# Fitting an antibody to the loops of 3FTx-Lio1

A site made mostly of loops poses a chemical problem: exposed backbone and charged groups need polar partners, while neighboring hydrophobic side chains favor burial. Here an antibody Fv faces such a surface on probable weak neurotoxin 3FTx-Lio1 from Erythrolamprus poecilogyrus. All structures and effects below are model predictions, untested by experiment.

Target: LNCRKCDETVCQLYWTCTEAETLCYILKNKTDTMGLQAIQGCAETCPVPEPDQEVKCCKTDYCNSYF

Starting antibody: VH: EVQLVESGGGLVQPGGSLRLSCAASGFNFSDYFINWVRQAPGKGLEWVGEIINGKYSYTTHYAESVKGRFTISRDDSKNSLYLQMNSLKTEDTAVYYCARGAQPDTSGGYYYDYFDPWGQGTTVTVSS VL: DIVMTQTPLSLSVTPGQPASISCKSSQSFSTKRLLRFFNWVLQKPGQSPQRLIYENSKRASGVPDRFSGSGSGTDFTLKISRVEAEDVGVYYCMQHVLLPTFGQGTKLEIK

Structure prediction before any mutation:
Amino acid sequence: LNCRKCDETVCQLYWTCTEAETLCYILKNKTDTMGLQAIQGCAETCPVPEPDQEVKCCKTDYCNSYF
Amino acid sequence: EVQLVESGGGLVQPGGSLRLSCAASGFNFSDYFINWVRQAPGKGLEWVGEIINGKYSYTTHYAESVKGRFTISRDDSKNSLYLQMNSLKTEDTAVYYCARGAQPDTSGGYYYDYFDPWGQGTTVTVSS
Amino acid sequence: DIVMTQTPLSLSVTPGQPASISCKSSQSFSTKRLLRFFNWVLQKPGQSPQRLIYENSKRASGVPDRFSGSGSGTDFTLKISRVEAEDVGVYYCMQHVLLPTFGQGTKLEIK
Repeated sequence: LNCRKCDETVCQLYWTCTEAETLCYILKNKTDTMGLQAIQGCAETCPVPEPDQEVKCCKTDYCNSYF
Repeated sequence: EVQLVESGGGLVQPGGSLRLSCAASGFNFSDYFINWVRQAPGKGLEWVGEIINGKYSYTTHYAESVKGRFTISRDDSKNSLYLQMNSLKTEDTAVYYCARGAQPDTSGGYYYDYFDPWGQGTTVTVSS
Repeated sequence: DIVMTQTPLSLSVTPGQPASISCKSSQSFSTKRLLRFFNWVLQKPGQSPQRLIYENSKRASGVPDRFSGSGSGTDFTLKISRVEAEDVGVYYCMQHVLLPTFGQGTKLEIK
């Protein structure tokens, strides 16, 4: 599985997940409507968002590039 | 010297097809994303699409204006990029450039060192 | 898509004088990581485009230090401290944080 991987300081538009990581995710603040400041990556389980956040989890290559 | 050279442009009727090529030299082509960008006569630059490297399954992305009609491919053994254009419209008339994109596996430049270099361009004219 | 809007679209400058080109994005580039996706491209007459400024403020190889890029949020500026005859051409801002988009271009001419 390949996902977009972005943290607070660095974006890697293309990243290969480990075998255990079966999901791509994108996590953003609800006020960030286009997801420009989103945190994105691979996961084993879908991250649980805080009340002011939204998350999308998906299982296809680069499905987390946009919210 | 890092170079990109486009070829295959020409005159074609609306509804026709054309295949452009971009020959790369002077760098490790297989590591890089590569882009197509076009420029209509007297107009600005418009991104057409990209193709990712083989590590990421040669994934392609397209501008909405060409999606379903254009196909980007590459042959890393020949250091070549291709643009297959089908169902051509008069608004596809432009100079078509290839431009080197990111190298995702190197630190320090992988997503921010983009569109360098550009090729010299090849002209596509779609007219009845 | 992120819309990039340039002003002015045309600029006529006496050699030796400064020039300033503005680019406004439809989305905010307020974080350090987002600013790194902002670029300026120059297309000289009869030539293909060339990278001028990348990562908001870094000059590409061979670009003179009279060129500077700056900005954050929605407002970005390319400045030329002293315009020379070789600077004529069309300047484009662009972003690639999402699908790449370009500004309309600013044509720089010499009076």

Antibody residues are marked HC (heavy chain) or LC (light chain) and numbered sequentially along each chain; unmarked residues belong to the target. Each variant is built on the baseline, the best design so far. The first baseline is the starting antibody, which has no reliably modelled position on the target.

## 1. HC Y56W with LC R33Q and L34V

What follows from enlarging a CDR-H2 ring while removing charge and bulk from CDR-L1?

Predicted binding is essentially unchanged. Neither antibody can be placed reliably, so there are no contacts to compare, and the baseline stays.

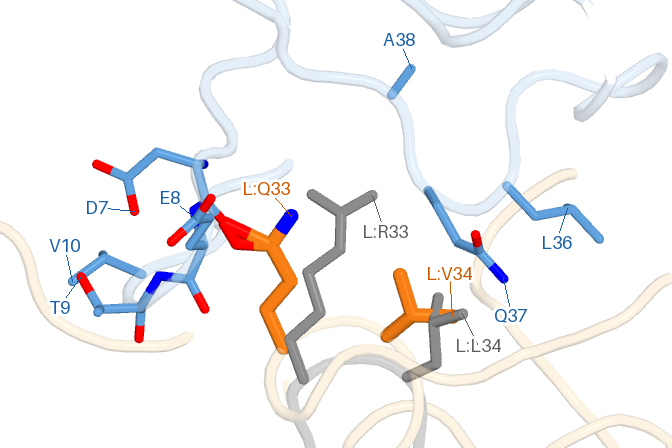
LC R33Q and L34V near Asp7, Leu36 and Ala38, with old side chains gray, new ones orange and target residues blue. Dashes in these pictures mark polar contacts in a single prediction; the text counts only contacts that most of the models share.

## 2. HC Y58D and Q103P

What do an aspartate in CDR-H2 and a proline in CDR-H3 do?

They are predicted to stabilize the complex, which now has a defined pose and becomes the baseline. HC Asp58 makes no lasting contact, and HC Pro103 only grazes Tyr14. Proline may restrict the loop's shape, but the contacts do not explain the gain, and neither mutation is tested alone.

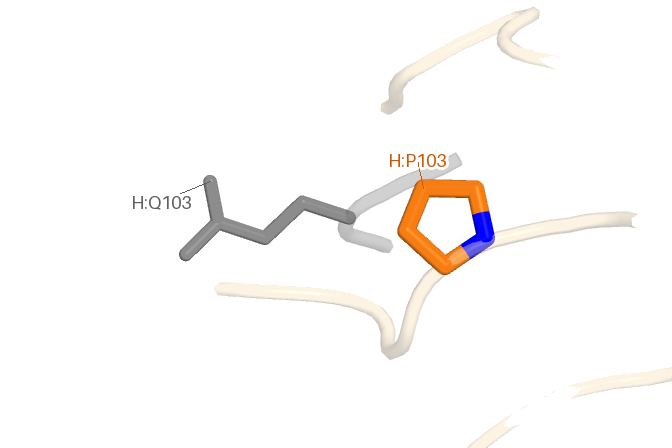
HC Q103P, with no target residue near enough to draw.

## 3. HC G109T with LC R33S and F37I

How does the antibody fare with a CDR-H3 glycine replaced and two CDR-L1 side chains made smaller?

It is predicted to bind more weakly, loses its defined pose and is dropped. In the baseline, LC Arg33 hydrogen-bonds to the backbone of Asp7, Leu36 and Ala38, LC Phe37 rests against Cys11, and HC Gly109 skims Gln12. Serine probably cannot span the arginine's partners, though the other mutations may contribute.

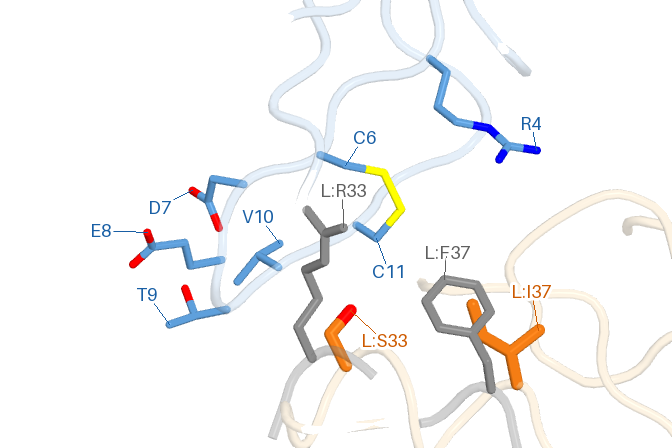
LC R33S and F37I beside Arg4 and the stretch from Cys6 to Cys11.

## 4. HC Y32M and Y56F with LC R33Y

What happens when CDR-H1 and CDR-H2 each give up a tyrosine and CDR-L1 gains one?

The combination is computed to be unfavorable and is discarded. No reliable pose remains, whereas previously HC Tyr32 brushed Tyr14 and HC Tyr56 lay against Asn2 and Tyr62. A rigid, neutral tyrosine plausibly cannot reproduce the backbone bonding of LC Arg33, but that effect is not isolated.

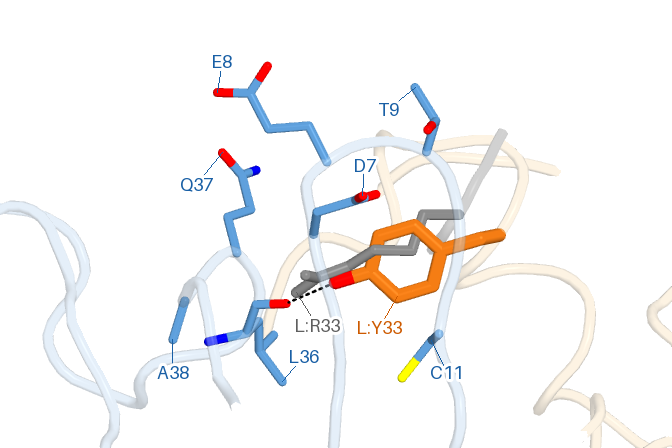
LC R33Y near Asp7, Cys11, Leu36 and Ala38.

## 5. HC Y112P, Y114E and D116E

How does CDR-H3 respond to losing two tyrosines and lengthening an acid?

Predicted binding is about the same, so the baseline stands. HC Pro112 lacks the tyrosine's hydrogen bond to the Cys11 backbone, HC 114 still grazes Leu13, and HC 116 remains unengaged. New contacts with Asp61 and Tyr62 may offset the losses.

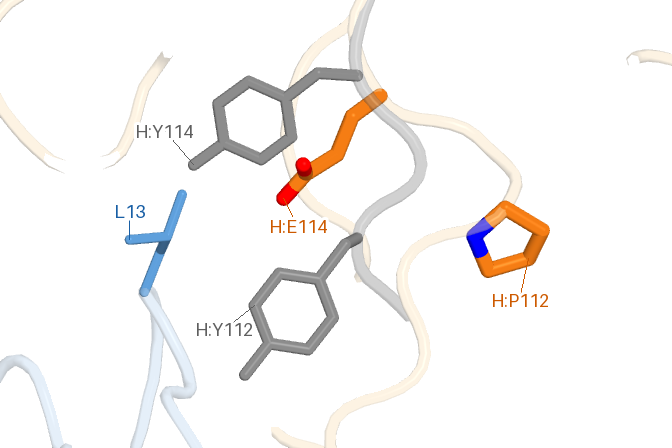
HC Y112P and Y114E near Leu13, with the old binder superimposed on the new pose.

## 6. HC Y56D, Y114E and D116E

What if the same glutamates accompany an aspartate in CDR-H2?

The set is computed to be neutral and is not kept. HC Asp56 gives up the ring's contact with Tyr62 but hydrogen-bonds to Asn2, HC Glu114 lies against Leu13, and HC Glu116 finds no partner. An aromatic ring appears dispensable at HC 56.

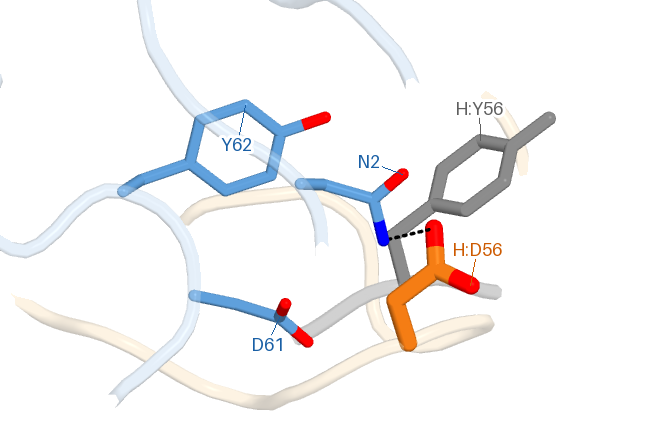
HC Y56D with Asn2, Asp61 and Tyr62.

## 7. HC F29L with LC R33K

What is the effect of leucine in CDR-H1 and a different cation in CDR-L1?

Affinity is expected to stay level, and the baseline is retained. LC Lys33 preserves the backbone bonds to Asp7 and Ala38 and the packing along Thr9, Val10 and Cys11, losing the bond to Leu36. A long, flexible donor seems able to stand in for arginine. HC 29 has no steady contact in either form.

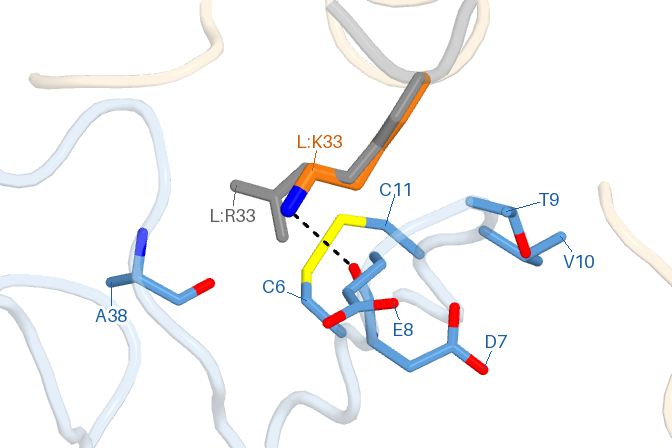
LC R33K beside Ala38 and the stretch from Cys6 to Cys11.

## 8. HC Y110H and Y114V with LC R33H

What comes of shrinking two CDR-H3 tyrosines while histidine replaces the CDR-L1 arginine?

Predicted binding is effectively unchanged, and nothing is carried forward. LC His33 bonds to the backbone of Asp7 and Glu8, though no longer to Leu36 or Ala38, suggesting that a hold near Asp7 can suffice. HC His110 and HC Val114 let go of Gln12 and Leu13, while HC Tyr111 gains a possibly compensating bond to Arg4.

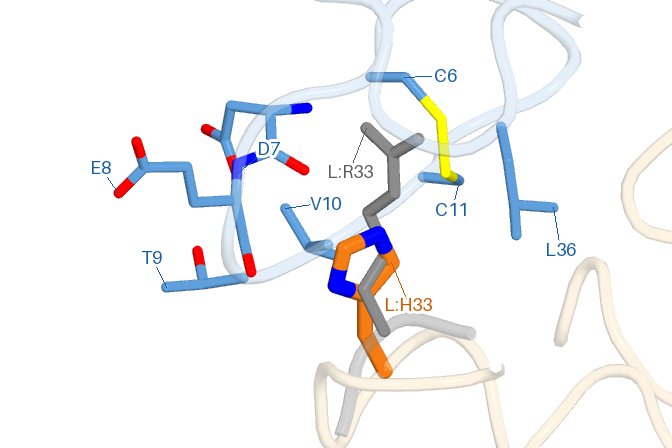
LC R33H with Asp7, Glu8, Thr9, Val10 and Leu36.

## 9. HC P103Y and Y110L with LC R36I

Does it matter if CDR-H3 gains one ring and loses another while CDR-L1 trades a charge for isoleucine?

There is little predicted effect on binding, so the baseline remains. The pose shifts, HC 103 and HC 110 lose touch with Tyr14 and Gln12, and LC Ile36 meets Cys11 where arginine had no steady partner. Gains and losses apparently balance.

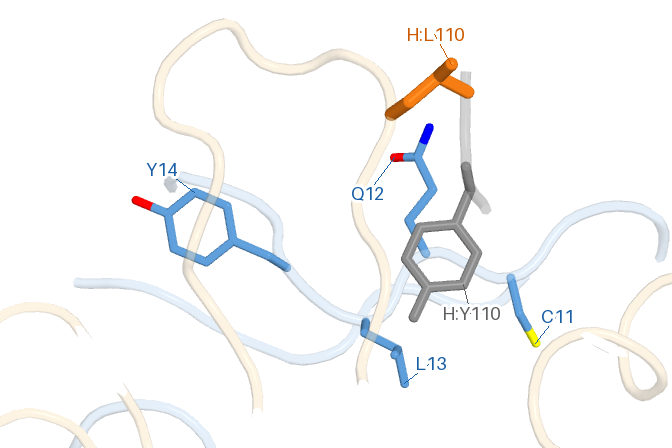
HC Y110L near Cys11, Gln12, Leu13 and Tyr14.

## 10. HC Y56D with LC V97F and L98V

What happens when the CDR-H2 aspartate returns alongside one larger and one smaller CDR-L3 side chain?

This variant is predicted to bind more tightly and becomes the baseline. Where LC Val97 met only Leu36, LC Phe97 also reaches Cys11, and its backbone hydrogen-bonds to Arg4. LC Val98 touches Met34 and Leu36 more lightly than leucine did, and HC Asp56 trades Asn2 and Tyr62 for a glancing contact with Asp61. Fuller hydrophobic packing by the new ring is the likeliest explanation, although the three mutations are not separated.

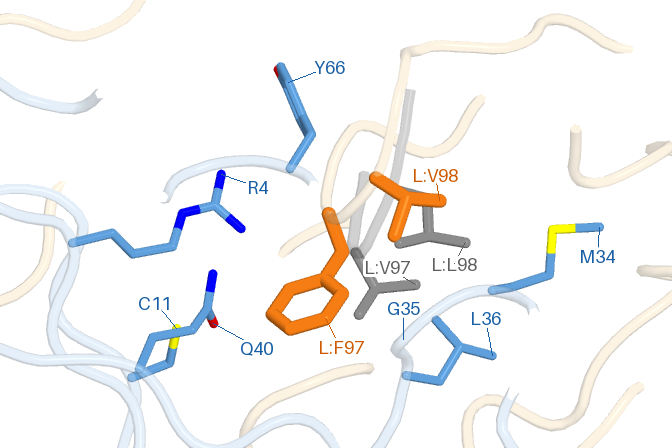
LC V97F and L98V among Arg4, Cys11, Met34, Leu36 and Tyr66.

## 11. HC D56H, P103I and G109Q

How do bulkier residues across CDR-H2 and CDR-H3 fare?

They are expected to reduce affinity and are set aside. HC His56 sits more closely against Asp61, but HC Ile103 loses the proline's backbone bond to Tyr14, and HC Gln109 loses a faint contact with Gln12. The bond from HC Thr59 to the Asp61 backbone also disappears. No single cause can be assigned.

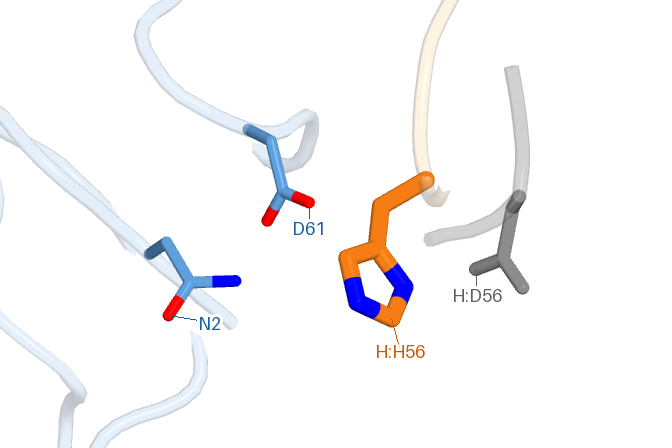
HC D56H beside Asn2 and Asp61.

## 12. HC P103F with LC L34E and F37I

What results from phenylalanine in CDR-H3 with glutamate and isoleucine in CDR-L1?

Predicted binding is improved, and all three mutations join the baseline. Their own contacts do not explain this: HC Phe103 loses the bond to Tyr14, LC Glu34 leaves Leu36, and LC Ile37 merely brushes Leu13 where phenylalanine covered it and Cys11. The benefit may be indirect, since HC Thr106 now meets Tyr14 and Trp15, and HC Thr59 bonds to Thr60.

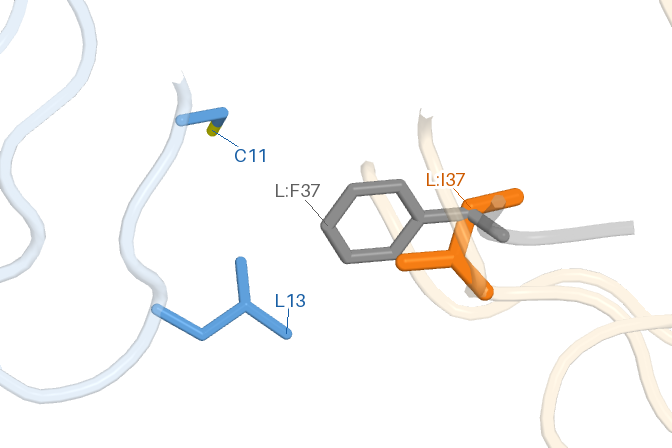
LC F37I with Cys11 and Leu13.

## 13. HC D105V and Y112P with LC R36N

What if CDR-H3 sheds an acid and a ring, and CDR-L1 a positive charge?

Computed stability is about the same, leaving the baseline in place. HC Val105 grazes Thr16 instead of Tyr14, HC Pro112 gives up packing against Tyr14, and LC 36 stays out of contact. HC Tyr110 and HC Tyr114 move against Tyr14, perhaps substituting for the missing ring.

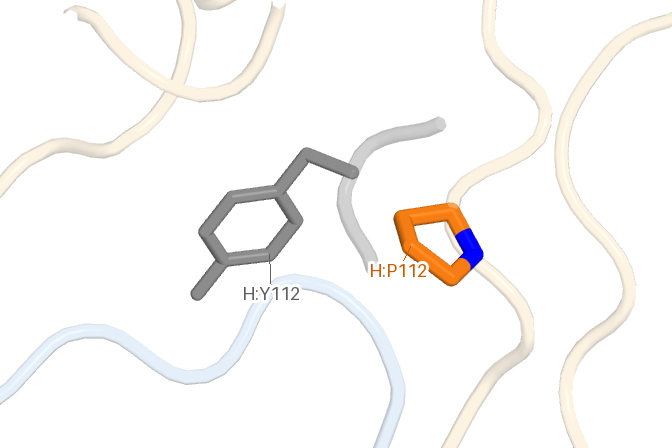
HC Y112P, with the old binder superimposed on the new pose and no target residue near enough to draw.

## 14. HC T59L with LC S28M and F97V

What follows from replacing hydroxyl side chains in CDR-H2 and CDR-L1 with hydrophobic ones and restoring valine in CDR-L3?

The mutations are predicted to destabilize the complex severely, leave no dependable pose and are rejected. Leucine lacks the hydroxyl of HC Thr59, a residue that bonded to Thr60 and the Asp61 backbone. Valine is probably too small to replace LC Phe97 against Arg4, Cys6, Cys11, Leu13 and Leu36. LC Ser28 only skimmed Leu36 and Gln37, but methionine could crowd them, so any of the three may contribute.

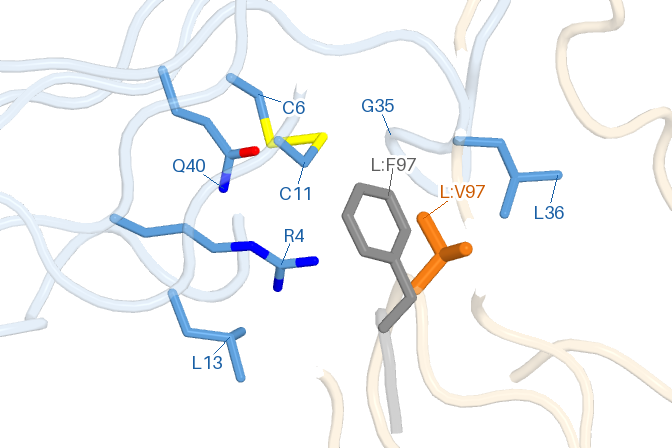
LC F97V among Arg4, Cys6, Cys11, Leu13 and Leu36.

## What this target asks of a binder

The best design is variant 12, carrying HC Y56D, Y58D and Q103F with LC L34E, F37I, V97F and L98V. Its predicted binding is greatly improved over the start, with moderate confidence in the modelled interface.

Final antibody: VH: EVQLVESGGGLVQPGGSLRLSCAASGFNFSDYFINWVRQAPGKGLEWVGEIINGKDSDTTHYAESVKGRFTISRDDSKNSLYLQMNSLKTEDTAVYYCARGAFPDTSGGYYYDYFDPWGQGTTVTVSS VL: DIVMTQTPLSLSVTPGQPASISCKSSQSFSTKRELRIFNWVLQKPGQSPQRLIYENSKRASGVPDRFSGSGSGTDFTLKISRVEAEDVGVYYCMQHFVLPTFGQGTKLEIK

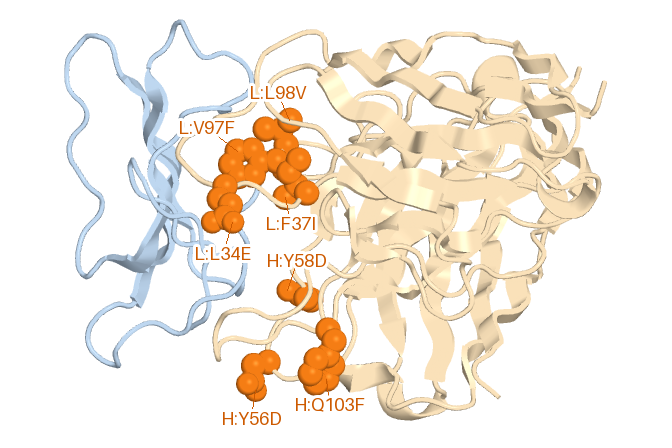
The whole final complex, with the target pale blue, the binder pale orange and side chains that differ from the start as orange spheres.

On the light chain, the predictions favor a large hydrophobic ring at LC 97, set among Cys6, Cys11, Leu13 and Leu36. They also favor a hydrogen-bond donor at LC 33 that fits the backbone around Asp7: arginine, with lysine or histidine tolerated. Nonpolar LC Ile2, LC Phe29 and LC Val98 cover Leu36, while LC Leu99 and LC Pro100 meet Tyr66.

On the heavy chain, they favor a small polar residue at HC 59 to bond with Thr60 and Asp61. HC Phe33, HC Pro104 and HC Thr106 supply packing around Tyr14, with HC Ile52 against Tyr62. The rings at HC 56 and HC 112 appear replaceable.

The predictions argue against serine or tyrosine at LC 33, and against shrinking LC 97 while making HC 59 hydrophobic. Because every variant combines mutations, these preferences remain inferences.